Side-chain requirements of a nanobody against a TIGR02301 family protein

The binding site on this TIGR02301 family protein from Hyphomicrobiales sets charged and greasy surfaces side by side. Its helices present Arg26, Asp27 and Asp30 near nonpolar Met29, Ile33, Val47 and Phe50, so a binder must cover hydrocarbon without leaving polar groups buried and unpaired. All structures and binding effects described here are computed, and none has been measured.

Target sequence: MLRMAEVLGSLHYLRNLCGETSSEWRDRMDAIIAAENPDETERLRLVSSFNHGYRAFSDNYLRCTPSALAAIDRYMKEGESLSNEIISRYGN

Starting nanobody: QVQLQESGGGLVQAGGSLRLSCAASGRTIVIYDMGWFRQAPGKEREFVATISSSRGSTYYTDSVKGRFTISRDNAKNTVYLQMNSLKPDDTAVYYCAAIFVYPRDYSSPSEYEYWGQGTQVTVSS

This is the structural model for those sequences.
Amino acid sequence: MLRMAEVLGSLHYLRNLCGETSSEWRDRMDAIIAAENPDETERLRLVSSFNHGYRAFSDNYLRCTPSALAAIDRYMKEGESLSNEIISRYGN
Amino acid sequence: QVQLQESGGGLVQAGGSLRLSCAASGRTIVIYDMGWFRQAPGKEREFVATISSSRGSTYYTDSVKGRFTISRDNAKNTVYLQMNSLKPDDTAVYYCAAIFVYPRDYSSPSEYEYWGQGTQVTVSS
């Protein structure tokens, strides 16, 4: 779950940098927190992971470059894979 | 970079109302959590209200609950603070603030990355 939060944070920055103007990645993060119903310590760990993923790109990726688009593609694939693992593990 | 400009401050009698506006430029506010803070002379900057980027969840400091309403209009790229039943203790410079990352403590000024220059609200008795 922490890695999923981190991927969402990276996508939140990169997708908004590269033309997507939406709250989608933040909505997904809010949904994770709501579903996990964490105590304060675990909530702060999830939030820190999201912010770490965001900051991994925000300091050095100021324009939508080919490198930013490539990172988006990798994180979209990883996010899909993590979602499928979570559903497979906890589905039904 | 988002740039924030407050307006709508002024002099008002106790019991009156004001509506503050925070116009954003440079980036859409859709992606930011937005807040209002205030600072009276000789005091530290104090949390007033925040509204989340996604579902519009709102949070208020206790002294303004039921009197103040924060709202956002993403199409106008603007955040509002409707202030009703104003009291002399509400006299302060009001600041609009924004955070791009997920806030750990939305009531802490240190969480917010972008700030306006402030608008003066003066409530006379």

Numbering is sequential along each chain and follows no antibody scheme. Mutated residues belong to the nanobody, and the partners they touch belong to the target. Each mutant is made from and compared with the incumbent, the best design so far, which stays unless replaced.

S53Q+R55V+E113Y alters CDR2 Ser53, which grazes Ser23 and Arg26, CDR2 Arg55, which grazes Asp27, and CDR3 Glu113, which pairs with the target's Arg55. Predicted affinity is about the same. Gln53 packs on Ser23 and Arg26, Val55 has no steady partner, and Tyr113 trades the salt bridge for a hydrogen bond, so gains and losses may cancel.

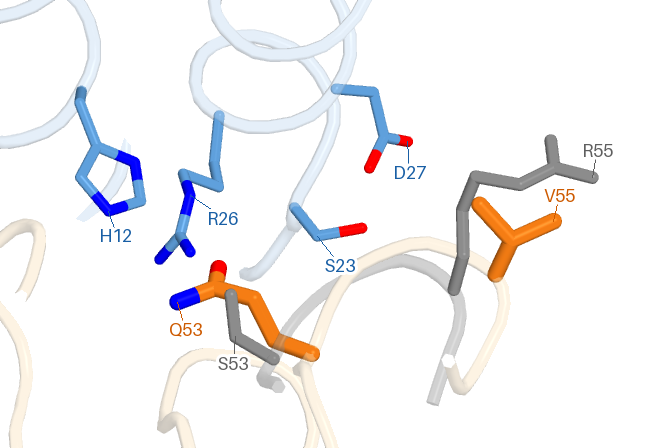
S53Q and R55V near target Ser23, Arg26 and Asp27, with old side chains gray, new ones orange and target residues blue. Throughout, dashed lines are the polar contacts of just the one model drawn; the text follows the consensus of the predictions, so the two can differ.

I31T+S53D+Y102H changes Ser53, CDR1 Ile31, which rests on Asn16, and CDR3 Tyr102. That tyrosine lies against Arg26, Met29, Ile33, Val47 and Phe50, and hydrogen-bonds to Asp30 and, through its backbone, Asn51. Predicted affinity is far lower. No reliable complex emerges, and the loss cannot be assigned to one mutation.

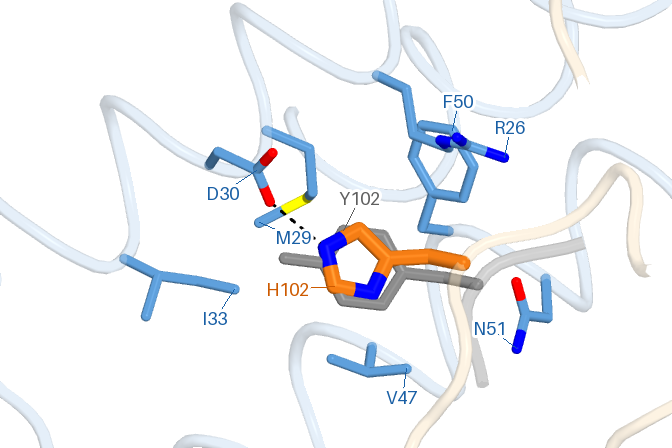
Y102H among target Arg26, Asp30, Val47 and Phe50.

Y102W alone places a larger aromatic in that mostly nonpolar pocket. Predicted affinity is lower, and the binding mode is uncertain. The indole may fit poorly or fail to replace the hydroxyl's bond to Asp30.

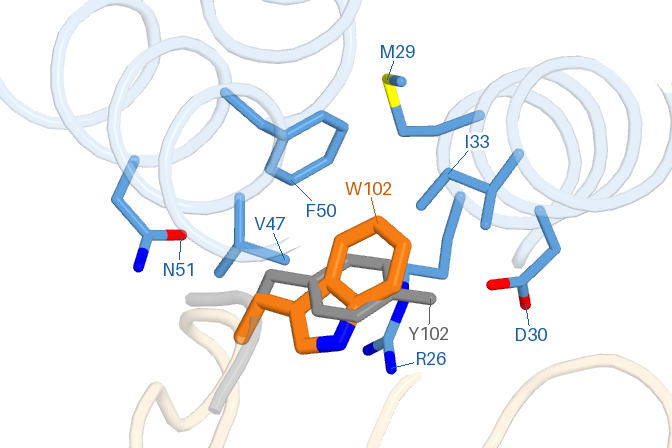
Y102W with target Met29, Asp30, Ile33 and Phe50.

S53R+F100Y+V101A replaces the lightly engaged Ser53 and two CDR3 residues, Phe100 on Tyr13 and Tyr54, and Val101 on Asn51 and Tyr54. With higher predicted affinity, this mutant becomes the incumbent. Arg53 forms salt bridges with Asp27 and Asp30 and hydrogen-bonds to Ser23, despite lying near positive Arg26. Tyr100 hydrogen-bonds to His12 and Asn16 while packing on Tyr54, and Ala101 touches Tyr54 and bonds through its backbone to Arg26. The added polar pairing plausibly helps, though the individual contributions are not separated.

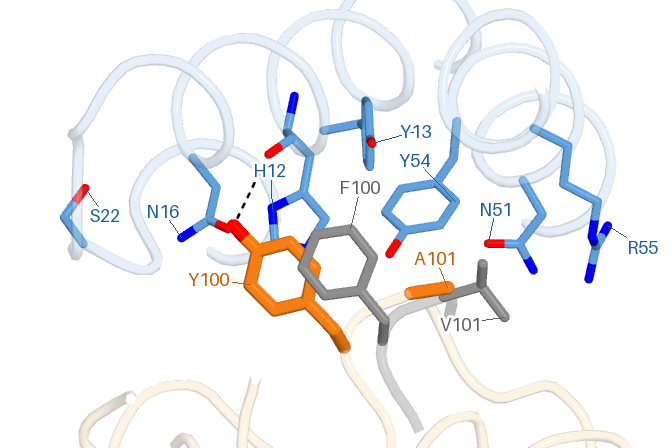
F100Y and V101A beside target His12, Asn16, Asn51 and Tyr54.

Y100R exchanges the ring lying on His12, Asn16 and Tyr54 for a flexible cation. The mutant has lower predicted affinity. Arg100 packs on Tyr13 and Tyr54 but lacks the tyrosine's side-chain hydrogen bonds, and nanobody Arg53 loses its salt bridges. The cost may therefore extend beyond the mutated position.

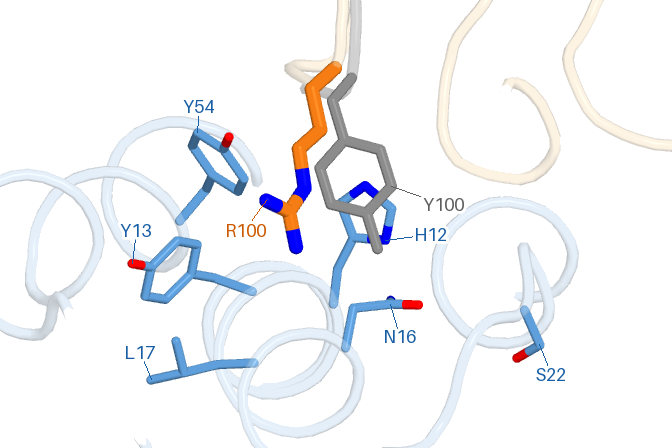
Y100R near target His12, Tyr13, Asn16 and Tyr54.

D33G removes the CDR1 carboxylate paired with Arg26. Predicted affinity is lower. Gly33 makes no lasting contact, and nanobody Tyr102 no longer packs on Arg26, suggesting that the salt bridge also positions this target arginine.

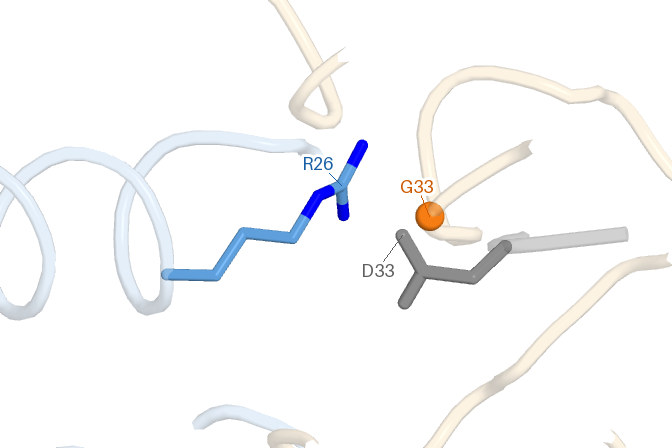
D33G opposite target Arg26.

D33N+Y102G+R104G neutralizes that carboxylate and strips away both the pocket tyrosine and CDR3 Arg104, which lies on Leu44 and Val47. The result is far lower predicted affinity, with no dependable pose. Lost packing, lost charge pairing and a more flexible loop could all contribute.

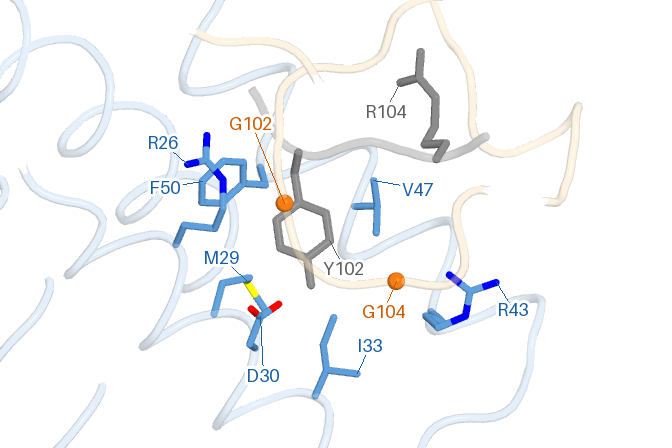
Y102G and R104G with target Asp30, Arg43, Val47 and Phe50.

R53E reverses the charge that bridges to Asp27 and Asp30. Predicted affinity is lower for this mutant. Glu53 pairs with Arg26 instead, but that apparently does not repay giving up the aspartates and bringing an acid near them.

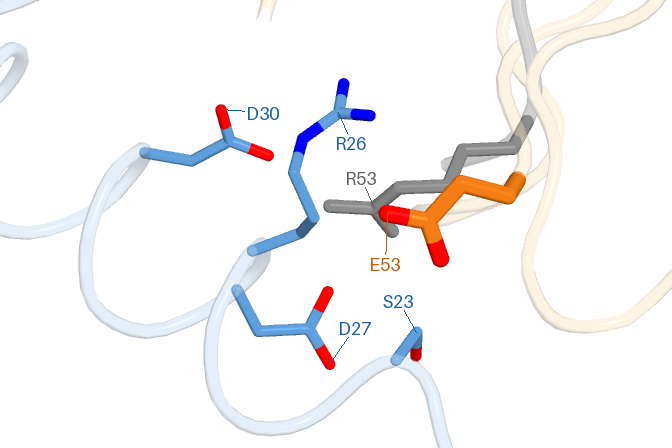
R53E among target Ser23, Arg26, Asp27 and Asp30.

I31F enlarges a CDR1 residue that in the incumbent touches Ser22. Predicted affinity is higher, and the mutation is carried forward. Phe31 spreads across Thr21, Ser22 and Ser23, while nanobody Arg27 and Tyr100 also reach Thr21. A broad ring probably covers these small side chains better than isoleucine does.

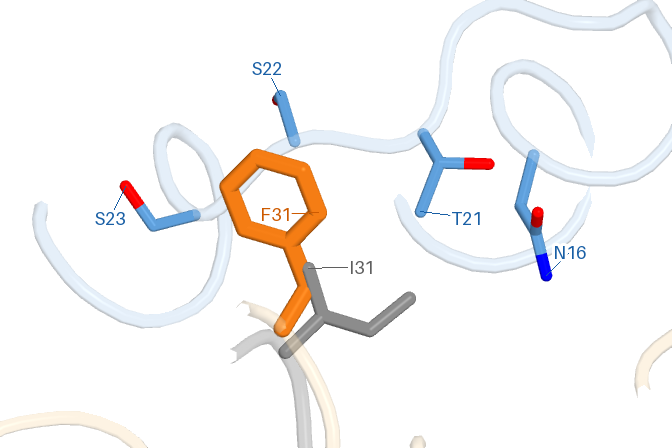
I31F beside target Thr21, Ser22 and Ser23.

S110D adds a charge at a CDR3 position with no stable target contact. Predicted affinity is essentially unchanged, and Ser110 stays. Asp110 finds no partner either, as expected of a residue outside the interface.

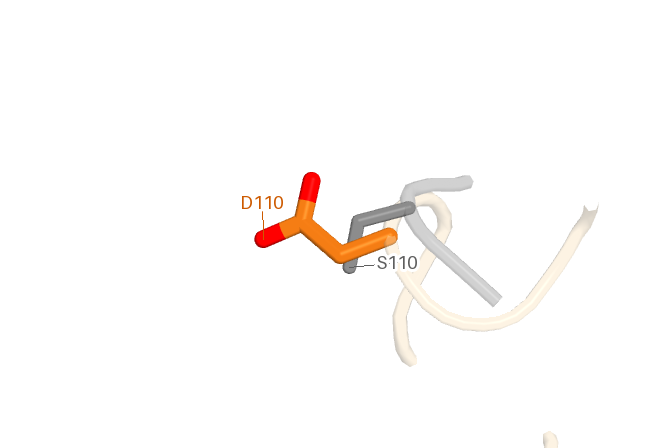
S110D, with no target residue close enough to be drawn.

Y102R+R104V+S110V changes the pocket tyrosine, Arg104 on Val47, and the unengaged Ser110. The combination gives lower predicted affinity. Arg102 forms a salt bridge with Asp30 but loses Met29 and sits near positive Arg26 and Arg43. Val104 packs on Leu44 and Val47, and Val110 only brushes the target's Arg55. Repulsion and poorer pocket filling are plausible causes, although neither is isolated.

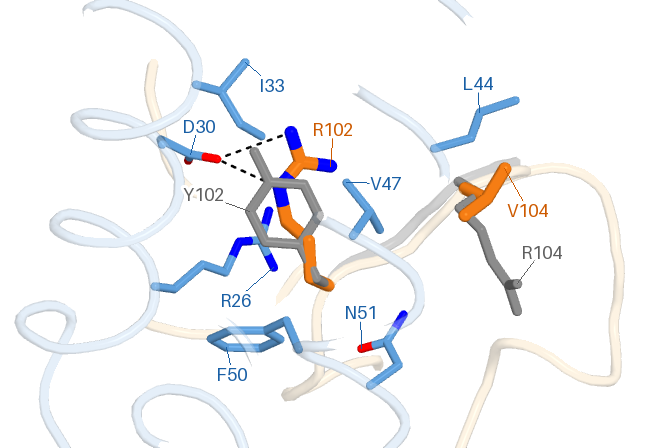
Y102R and R104V with target Arg26, Asp30, Leu44 and Val47.

Y102T keeps a hydroxyl but removes the ring that contacts Met29, Val47 and Phe50. Predicted affinity is far lower, and the nanobody cannot be placed with confidence. Threonine is presumably too short to fill the pocket or reach Asp30.

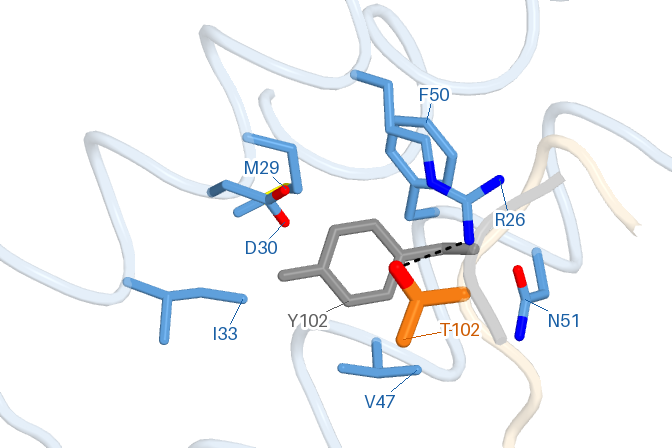
Y102T near target Met29, Asp30, Val47 and Phe50.

P103G replaces a CDR3 proline that only skims Arg26. Lower predicted affinity follows. Gly103 has no steady contact, and although new backbone bonds to Arg26 appear nearby, nanobody Asp33 loses its salt bridge to Arg26 and Arg53 its bridge to Asp27. Proline probably serves by holding the loop in shape.

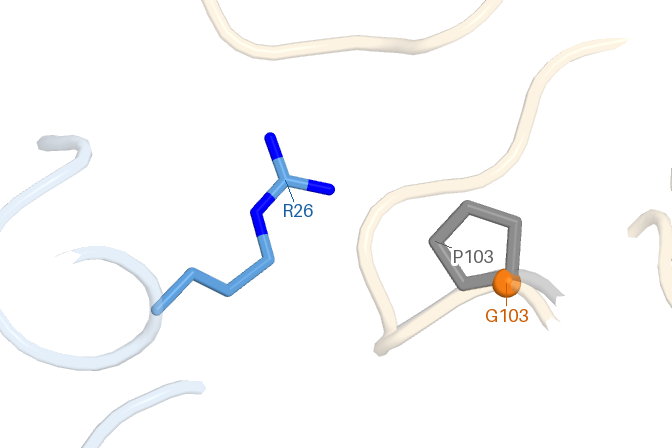
P103G beside target Arg26.

I99R introduces a charge at another CDR3 position in marginal contact with Arg26. Predicted affinity is higher, making this mutant the incumbent. Arg99 itself shows only an approach to the like-charged Arg26, while nanobody Tyr102 regains packing on Ile33. These contacts do not clearly explain the gain.

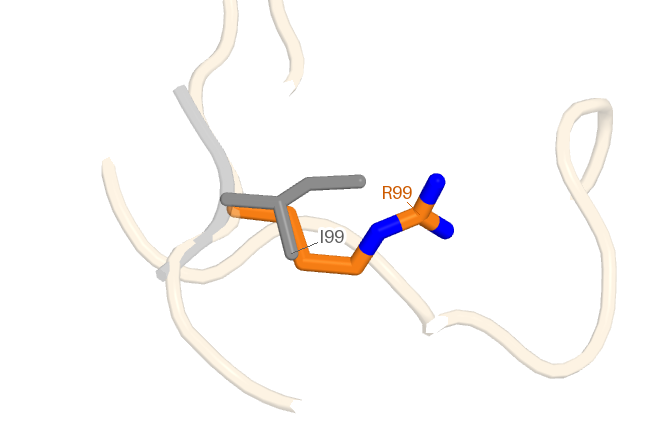
I99R, with no target residue near enough to be shown.

R27Q+R53K+Y100S alters CDR1 Arg27, now hydrogen-bonded to Asn16, along with Arg53 at the aspartates and Tyr100, which covers His12, Asn16, Thr21 and Tyr54. This set has far lower predicted affinity. Lys53 preserves the salt bridges, but Gln27 disengages, and Ser100, despite hydrogen bonds to His12, Arg26 and Tyr54, packs only on Tyr54. The losses at positions 27 and 100 are the likelier causes.

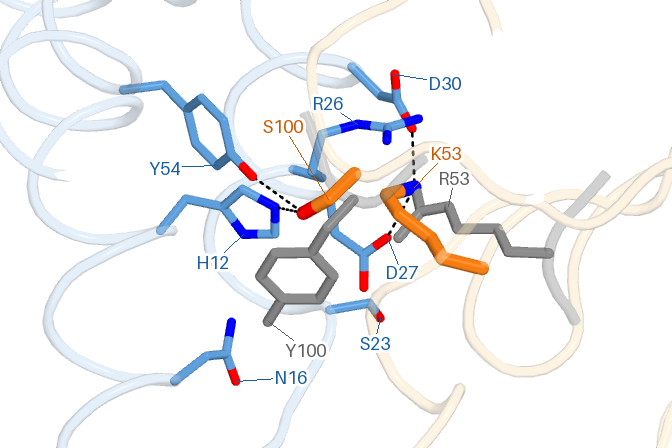
Y100S and R53K with target His12, Asp27, Asp30 and Tyr54.

Y102F deletes just the hydroxyl that bonds to Asp30. Predicted affinity is far lower. Phe102 retains the packing partners and the backbone bond to Asn51, which points to the missing hydrogen bond. A carboxylate covered by a ring is likely to be costly without that donor.

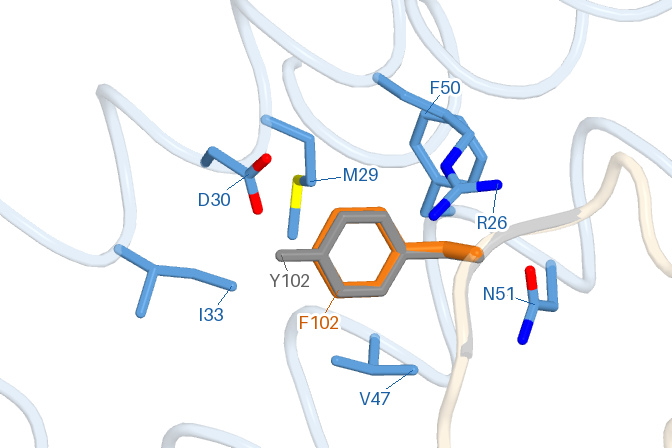
Y102F among target Met29, Asp30, Phe50 and Asn51.

Y100M substitutes a flexible thioether for the tyrosine that packs from His12 to Thr21 and bonds to the Ser22 backbone. Here predicted affinity is far lower. Met100 packs on His12, Tyr13, Asn16 and Tyr54 but loses Thr21 and Ser22. Nonpolar bulk seems a poor substitute for a rigid ring with a polar tip.

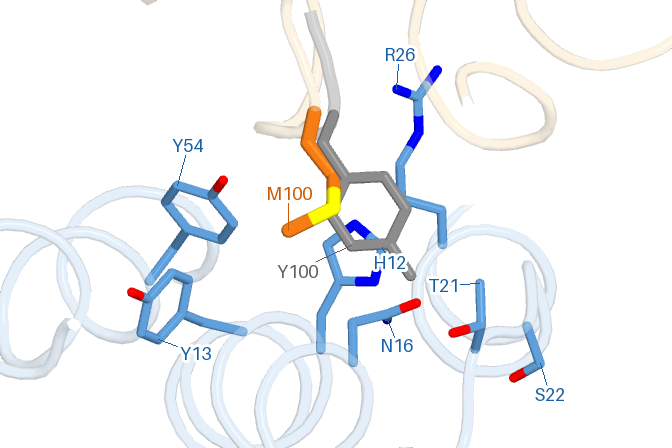
Y100M near target His12, Thr21, Ser22 and Tyr54.

Y32F+Y100M+Y102I removes the hydroxyl of CDR1 Tyr32, which bonds to Asn16, and replaces the CDR3 tyrosines bonded to Ser22 and Asp30. Predicted affinity is far lower, with no trustworthy pose. Y100M is damaging by itself, so the effect of Y32F remains unknown.

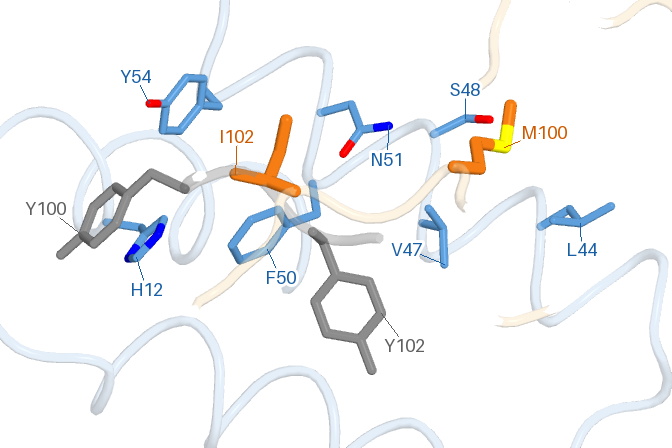
Y102I and Y100M with target His12, Val47, Phe50 and Tyr54.

R27Y+R53L+Y102H replaces the residues that engage Asn16, the aspartate pair and the pocket, respectively. Far lower predicted affinity results, and no convincing complex is found. Leucine cannot form salt bridges and histidine is shorter than tyrosine, but their separate costs are unresolved.

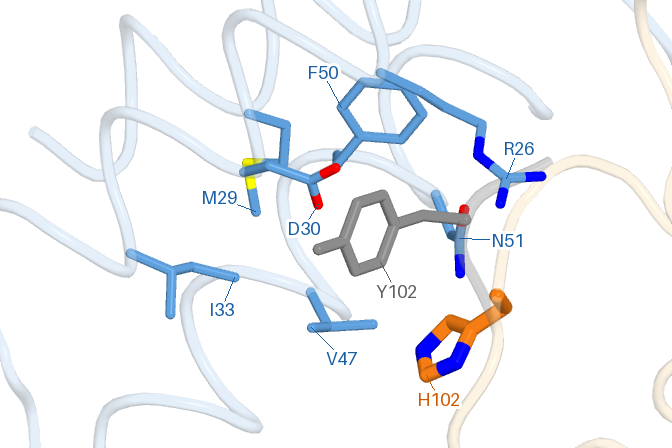
Y102H, laid onto the earlier design's pose, near target Arg26, Asp30 and Phe50.

The best design overall carries I31F+S53R+I99R+F100Y+V101A. Its interface is modelled with confidence, and its predicted affinity is far higher than that of the starting nanobody.

Final nanobody: QVQLQESGGGLVQAGGSLRLSCAASGRTIVFYDMGWFRQAPGKEREFVATISRSRGSTYYTDSVKGRFTISRDNAKNTVYLQMNSLKPDDTAVYYCAARYAYPRDYSSPSEYEYWGQGTQVTVSS

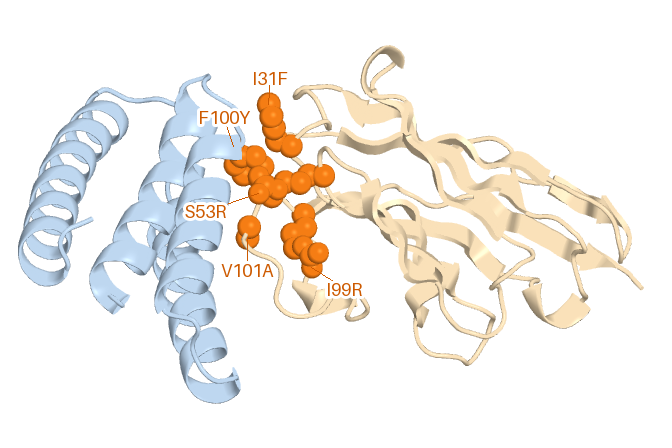
The final complex, with the target pale blue, the nanobody pale orange and side chains that differ from the start as orange spheres.

The predictions favor an interface built on two nanobody tyrosines. Tyr102 supplies a ring for the target's Met29, Ile33, Val47 and Phe50 and a hydroxyl for Asp30, while Tyr100 spans the target's His12, Asn16, Thr21 and Tyr54 and bonds to Ser22. Around them, the favored choices are a cation at 53 for target Asp27 and Asp30, an acid at 33 for target Arg26, a broad ring at 31 over target Thr21 to Ser23, and proline at 103. Arginine at 99 is favored for unclear reasons, whereas alanine at 101 and the hydrogen-bond donors at 27 and 32 are not tested alone. The changes to avoid are replacing either tyrosine, even with phenylalanine at 102, reversing the charge at 53, and putting glycine at 33 or 103.